# Side-chain choices for a nanobody against a VOC domain protein

How does a binder cover aromatic rings and other nonpolar groups while also satisfying the charges and exposed backbone that lie among them? Burying a greasy surface is generally favorable, but burying a polar group without a partner has a cost. That is the problem posed by this site, a patch of strands and loops on a VOC domain-containing protein from Bacilli.

Target sequence: MKTPIVNRMNTIFVHVADLEKSAGWYCKLLGQKVTEPVENPVYNVKMNGATGLTLDAGPYGERERPQAGLYPLFNLHTEDIQEAYSWMESEDFAVDPEITRFDDFSFFNVKDPDGHIIMICTG

Starting nanobody (VHH) sequence: QLQLVESGGGLVQAGGSMRLSCAASGMISNLPMGWHRQAPGKQRELVAAINDEVTDYDDSVKGRFTISRDNTKNTVYLQMNSLKVEDTAVYYCARIIRFNGRDGYWGQGTQVTVSS

Structure prediction before any mutation:
Amino acid sequence: MKTPIVNRMNTIFVHVADLEKSAGWYCKLLGQKVTEPVENPVYNVKMNGATGLTLDAGPYGERERPQAGLYPLFNLHTEDIQEAYSWMESEDFAVDPEITRFDDFSFFNVKDPDGHIIMICTG
Amino acid sequence: QLQLVESGGGLVQAGGSMRLSCAASGMISNLPMGWHRQAPGKQRELVAAINDEVTDYDDSVKGRFTISRDNTKNTVYLQMNSLKVEDTAVYYCARIIRFNGRDGYWGQGTQVTVSS
Repeated sequence: MKTPIVNRMNTIFVHVADLEKSAGWYCKLLGQKVTEPVENPVYNVKMNGATGLTLDAGPYGERERPQAGLYPLFNLHTEDIQEAYSWMESEDFAVDPEITRFDDFSFFNVKDPDGHIIMICTG
Repeated sequence: QLQLVESGGGLVQAGGSMRLSCAASGMISNLPMGWHRQAPGKQRELVAAINDEVTDYDDSVKGRFTISRDNTKNTVYLQMNSLKVEDTAVYYCARIIRFNGRDGYWGQGTQVTVSS
């Protein structure tokens, strides 16, 4: 059955309390410089794929502390899970105590400044 | 990889209280942990989940059960108050993985029996 919806994800939105802090955190994670100035209540993180990532601090950049979930919001890819884990641990990211390994992929989670869970994985 | 061992189950009268413990073989900080239960002939159901300060409960236990954890002891707890006969089940501690079709790690379970 056909639908008018194209099977393509455009943007993931992450609600954050402090836009500057979160922009810094995500840019550090992804090896980017923060584009100055960090304006308005949103910051668009540069992504290489078709799906964008937008940080949203709400109207006028004001906090309402976003509610962190129990589970990952989305994942990001790495070619080398051990290298990623070691680097993130050395940079003081709030990562899992160890890498979780399966035969066909491996992953670990990290918490952003608001407690949102992001998965770093192979596969 | 991570081993989980439940304890604290047993027989209790309706209206009573019981505290279950789950000892983990490694660190559980930043990991979503939970308690599931399975009554005879029924599917296993999530009762409570915790990740750091964030908790969630099945509606049937809200206000009666409290999940907590002690990261220094690598232990997760389930405080069960105002117990009902329908709470009778085997209770399983779990490290929860709900992504990409994978399940988490489970303990062997502890029996809780609530008598009227």

All structures and outcomes described here are predicted by a model, and none has been measured. Residues are numbered sequentially along each chain, not by an antibody scheme, and CDR1, CDR2 and CDR3 are the nanobody's binding loops. Each variant makes one change to the reference, the best design so far.

## Contacts across the three binding loops

What does N30L, in CDR1, do to the starting design?

Result: Predicted binding is reduced, and the change is dropped. Binder Asn30 hydrogen-bonds to the backbone of target Val95 and rests against target Lys111. The leucine variant cannot be placed with confidence, but a bulky nonpolar group plausibly suits this polar spot poorly.

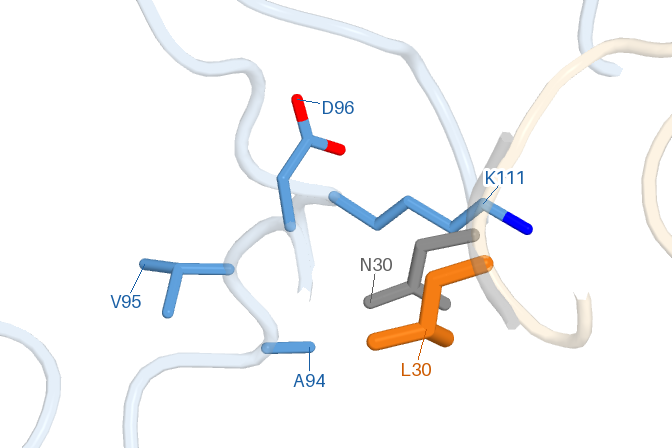
N30L beside target Val95, Asp96 and Lys111, with the old side chain in gray, the new one in orange and target residues in blue. The close-ups each come from a single predicted structure, whose polar contacts are dashed; the text goes by what most predictions agree on, which may be fewer bonds.

How does I96Y, which puts an aromatic ring into CDR3, fare?

Result: This variant is expected to be a much weaker binder. In the reference, binder Ile96 lies against target Tyr71, whereas tyrosine leaves no reliable model of the complex. The larger, rigid ring may not fit the available space, and isoleucine stays.

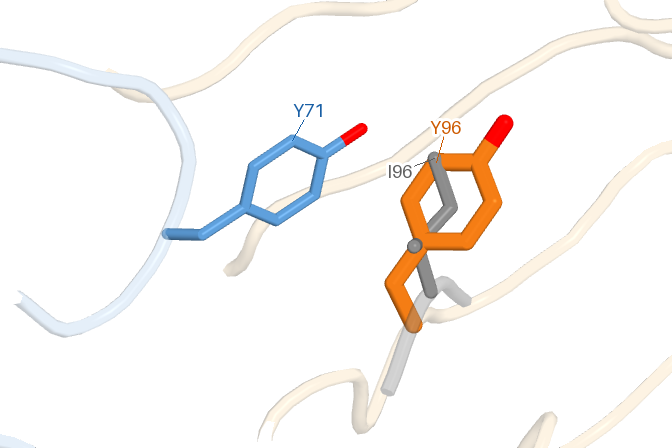
I96Y near target Tyr71, with the variant laid onto the earlier design's pose.

What follows from V54N in CDR2?

Result: The change is predicted to be harmful. Binder Val54 makes nonpolar contact with target Ala68 and Leu70. The variant's pose is uncertain, though an amide is probably a poor partner for these hydrocarbon side chains. Valine is kept.

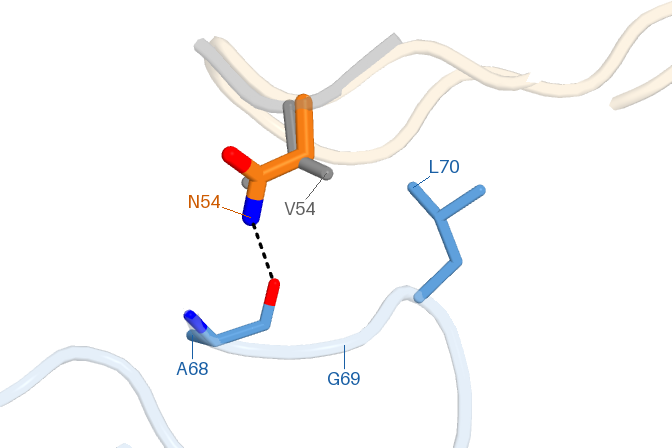
V54N beside target Ala68, Gly69 and Leu70.

What is the effect of L31S in CDR1?

Result: Serine is predicted to impair binding, so the reference stands. Binder Leu31 covers target Asp96 and Pro97, and the variant finds no well-defined placement. A small hydroxyl side chain likely cannot replace leucine's nonpolar surface against the proline ring.

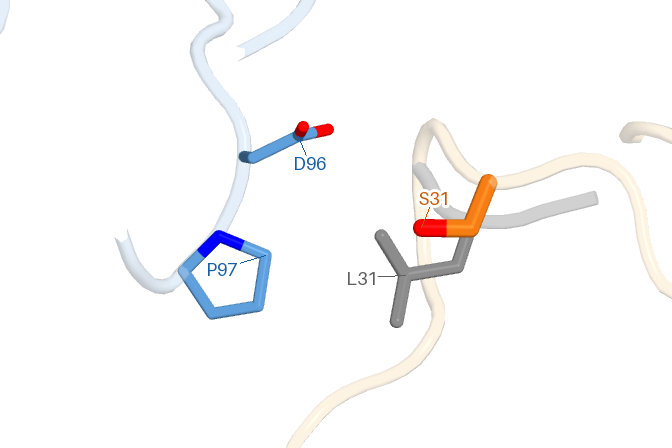
L31S next to target Asp96 and Pro97.

What happens when N30G removes a CDR1 side chain altogether?

Result: Predicted binding is essentially unchanged, and asparagine is retained. Glycine gives up the hydrogen bond to target Val95 and only grazes target Asp96 and Lys111. That bond therefore seems dispensable, which suggests that leucine's penalty here comes from what it adds.

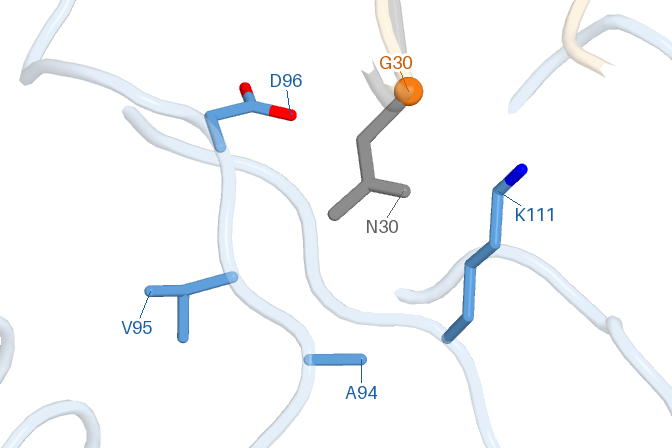
N30G with target Ala94, Val95, Asp96 and Lys111.

How does D52E, a CDR2 change that conserves charge, compare?

Result: The variant is expected to be a weaker binder and is set aside. Binder Asp52 forms a salt bridge with target Lys111, while the glutamate version yields no trustworthy pose. Charge alone appears insufficient, perhaps because the extra methylene moves the carboxylate out of position.

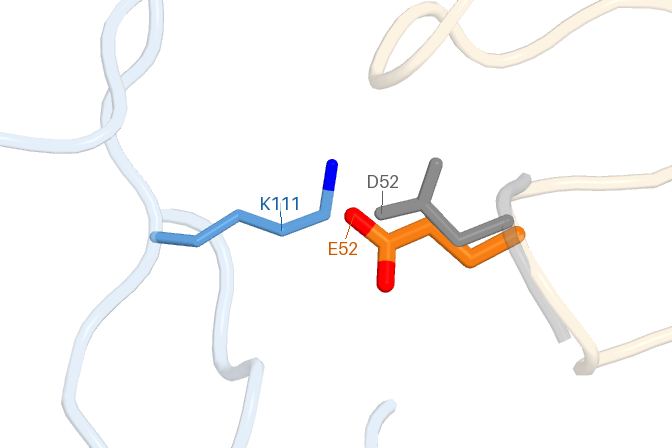
D52E near target Lys111.

What does N100R, in CDR3, bring?

Result: It is predicted to improve binding, and this variant becomes the reference. Both asparagine and arginine lie against target Phe105, so the contacts do not explain the gain. Arginine's flat, charged end can interact well with aromatic rings, but that is only a possible reason here.

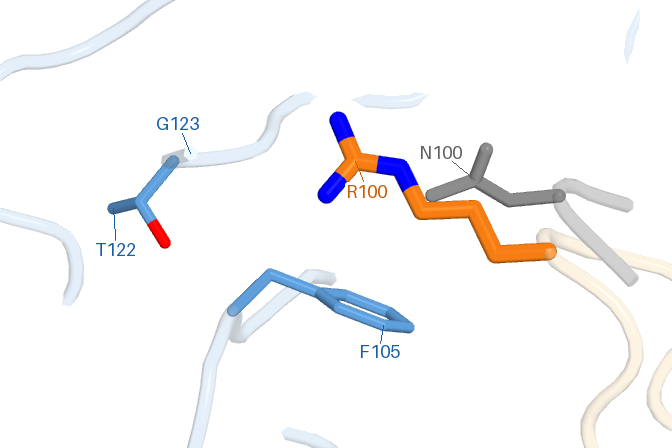
N100R with target Phe105, Thr122 and Gly123.

With binder Arg100 in place, how does S29R in CDR1 fare?

Result: The change is predicted to be helpful and is carried forward. Binder Ser29 scarcely reaches target Pro97, whereas arginine hydrogen-bonds to the backbone of target Val95. The gain could reflect that bond or simply a larger side chain, and this comparison cannot separate the two.

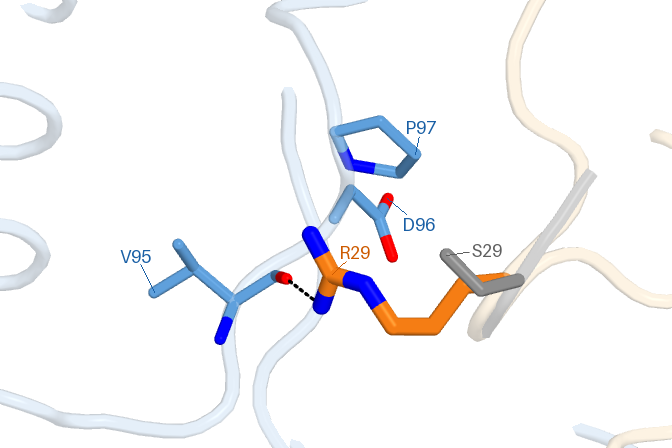
S29R beside target Val95, Asp96 and Pro97.

## Around target Leu70 and Tyr71

What is the outcome of R98H in CDR3?

Result: Predicted binding is reduced, so arginine remains. Binder Arg98 makes only glancing contact with target Tyr71 in this reference. Histidine sits more fully against that ring, but binder Ile96 loses its own contact with it. That trade, or the loss of a flexible, positively charged side chain, may account for the decline.

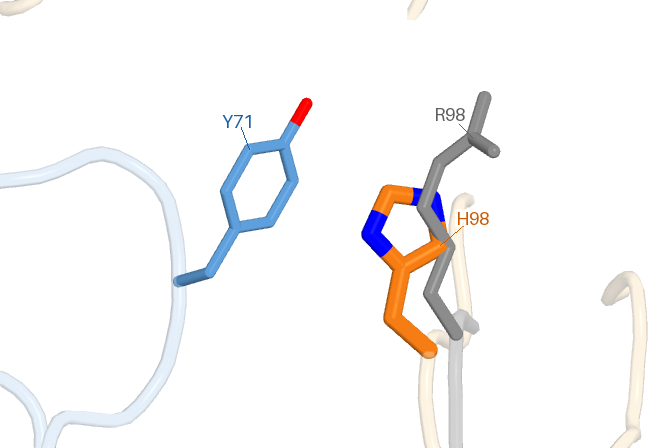
R98H next to target Tyr71.

And R98W, at the same position?

Result: Tryptophan is predicted to impair binding severely and is not kept. It settles against target Tyr71, and binder Asp56 and Phe99 gain contacts with target Leu70 and Phe107, respectively. However, binder Asn30 no longer rests on target Asp96 and Lys111, and binder Pro32 parts from target Tyr71. The large ring seems to shift the wider interface, so a closer local contact can come with a poorer overall fit.

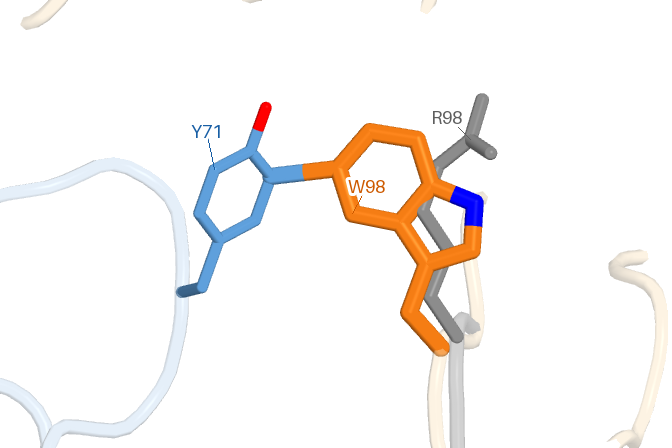
R98W next to target Tyr71.

What does P32T, in CDR1, do?

Result: Predicted binding is greatly improved, making this variant the reference. Binder Pro32 lies against target Tyr71. Threonine keeps that contact, adds one with target Leu70 and hydrogen-bonds to the Leu70 backbone. Binder Arg98 also closes on target Tyr71, while binder Asn51 gives up its backbone hydrogen bond and packing with target Leu70.

Proline cannot donate a hydrogen bond, whereas threonine offers a backbone NH, a hydroxyl and a methyl group. That combination probably suits a target loop presenting both open backbone and nonpolar side chains.

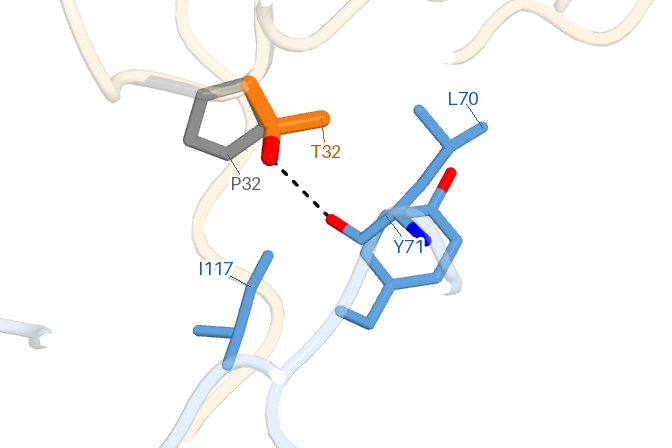
P32T with target Leu70, Tyr71 and Ile117.

How does R98K, in CDR3, compare with this reference?

Result: Lysine is predicted to be harmless, though it is not adopted. Binder Arg98 now both leans on target Tyr71 and hydrogen-bonds to it. Lysine keeps only the packing, and binder Val54 gains contact with target Gly69. Taken with the histidine and tryptophan variants, this suggests that a long, flexible, positive side chain matters more than the hydrogen bond.

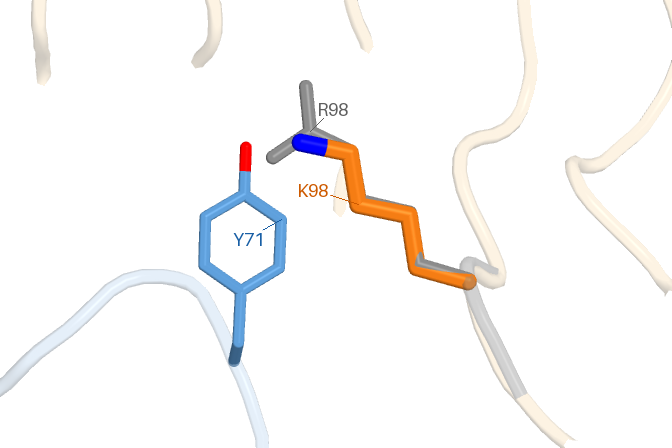
R98K next to target Tyr71.

## Near target Pro97, Lys111 and Tyr71

What happens with R29I in CDR1?

Result: Predicted binding is about the same, and the reference keeps arginine. Isoleucine loses the hydrogen bond to the backbone of target Val95 and merely brushes target Pro97. Neither that bond nor the positive charge appears necessary in this design.

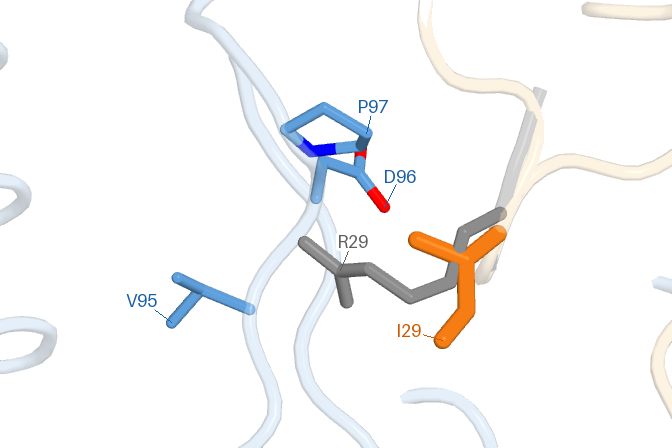
R29I beside target Val95, Asp96 and Pro97.

What is the effect of N51Y in CDR2?

Result: The change is predicted to be harmful and is discarded. Binder Asn51 hydrogen-bonds to target Lys111, and tyrosine exchanges that bond for packing against target Leu70, Lys111 and Ile117. Elsewhere, binder Asp56 meets target Leu70 and binder Arg95 forms a salt bridge with target Asp96. Against these gains, binder Asn30 loses its packing with target Asp96 and Lys111, and binder Ile97 leaves target Phe102. The new contacts apparently do not repay the lost hydrogen bond and the rearrangement.

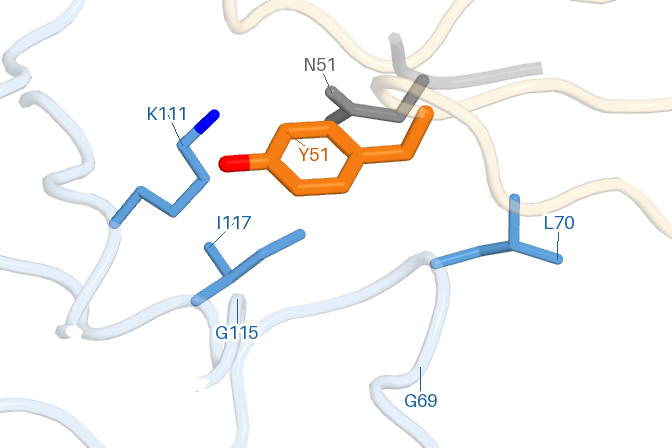
N51Y among target Gly69, Leu70, Lys111 and Ile117.

How does R29Y, placing a ring in CDR1, fare?

Result: This variant is expected to bind about as well as the reference, which stays in place. Tyrosine rests on target Pro97 instead of bonding to the backbone of target Val95, and binder Thr32 loses contact with target Tyr71. Binder position 29 seems to have room for an aromatic side chain.

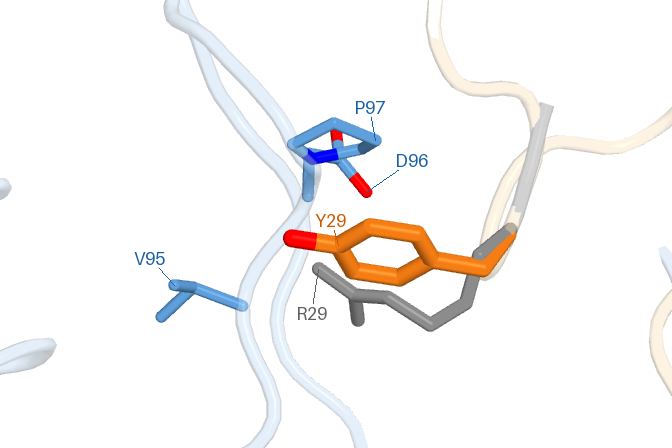
R29Y beside target Val95, Asp96 and Pro97.

What follows from I96M in CDR3?

Result: Predicted binding is effectively unchanged, so isoleucine is kept. In this reference, binder Ile96 only skims target Tyr71. Methionine makes fuller contact with the ring while binder Thr32 loses its contact there, and the two effects may cancel. A flexible chain seems easier to accommodate than tyrosine, although that change is tested in an earlier design.

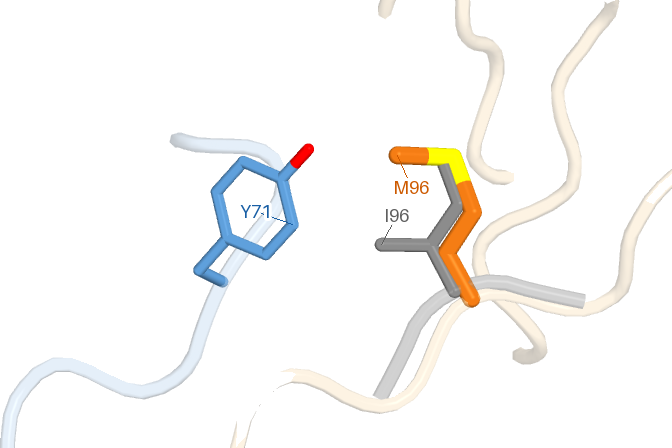
I96M near target Tyr71.

What does R29Q, a neutral amide in CDR1, do?

Result: It is predicted to be harmless but brings no clear gain, and arginine stays. Glutamine trades the bond to the target's Val95 backbone for contact with target Pro97. Since isoleucine, tyrosine and glutamine all roughly match arginine, the earlier gain over serine may owe more to size than to any particular chemistry.

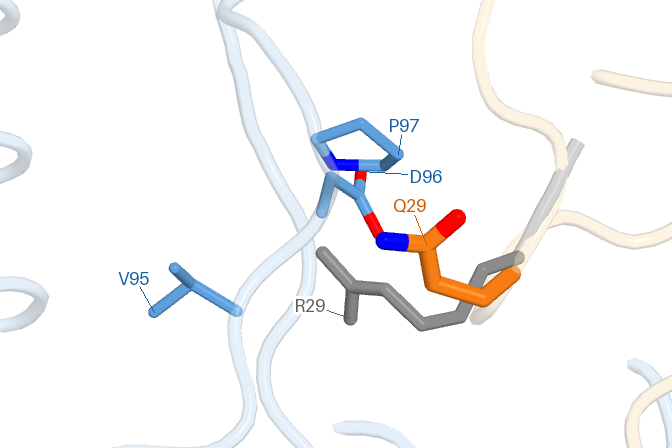
R29Q beside target Val95, Asp96 and Pro97.

How does M27S, which shortens a CDR1 side chain, compare?

Result: Predicted binding stays about level, and methionine is retained. Both side chains touch target Pro97, so the extra length of binder Met27 appears to contribute little.

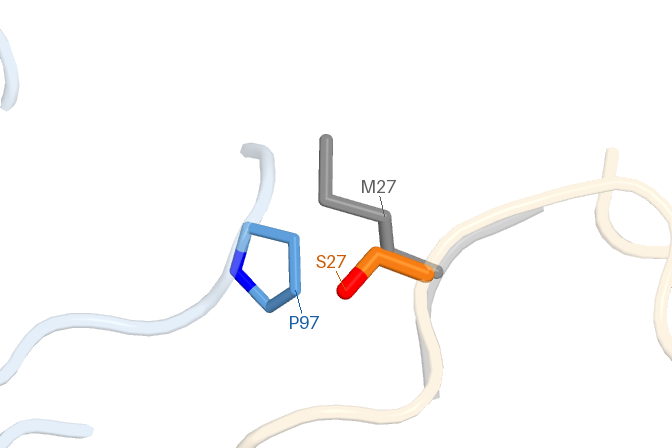
M27S next to target Pro97.

## The whole interface

The best design overall carries S29R, P32T and N100R. It is expected to be a much stronger binder than the start, and its interface is modelled with confidence.

Final sequence: QLQLVESGGGLVQAGGSMRLSCAASGMIRNLTMGWHRQAPGKQRELVAAINDEVTDYDDSVKGRFTISRDNTKNTVYLQMNSLKVEDTAVYYCARIIRFRGRDGYWGQGTQVTVSS

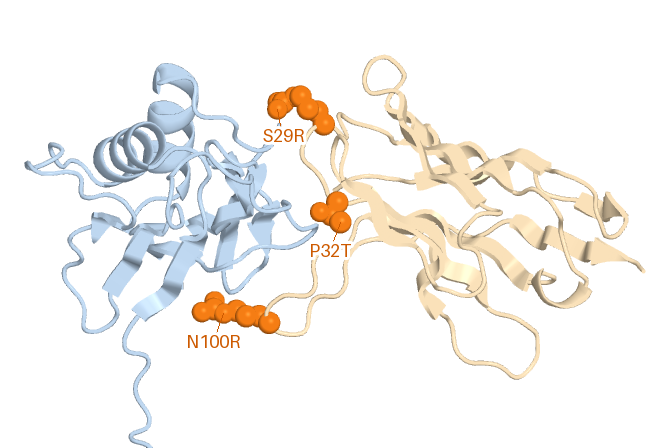
The whole final complex, with the target in pale blue, the binder in pale orange and the side chains that differ from the start as orange spheres.

At the target's Ala68 to Tyr71 loop, the predictions favor compact nonpolar contact together with a hydrogen bond to the backbone. Threonine at binder position 32 supplies both and gives the largest predicted gain, and valine is preferred to asparagine at 54. Beside target Tyr71, binder position 96 accepts isoleucine or methionine, and 98 accepts arginine or lysine. The aromatic replacements tried at these two positions are all disfavored.

Around target Lys111, the models favor short polar partners, namely binder Asp52 over glutamate and Asn51 over tyrosine. Binder position 30 takes asparagine or glycine but not leucine. Near target Pro97, binder position 31 does better with leucine than serine, 29 accepts varied side chains larger than serine, and 27 tolerates shortening.

Across the target's Phe102, Phe105, Phe107 and Met119, the modelled cover comes from binder Ile97, Phe99, Arg100 and Arg102. Binder Arg102 also pairs with target Asp104, and binder Arg95 hydrogen-bonds to target Thr100. Of these binder positions only 100 is tested, and there arginine is favored over asparagine.

Overall, the predictions favor side chains sized to their space, with nonpolar groups on nonpolar patches and short polar groups at the target's lysine. They argue against adding large rings beside target Tyr71 or Lys111, even when those rings make new contacts.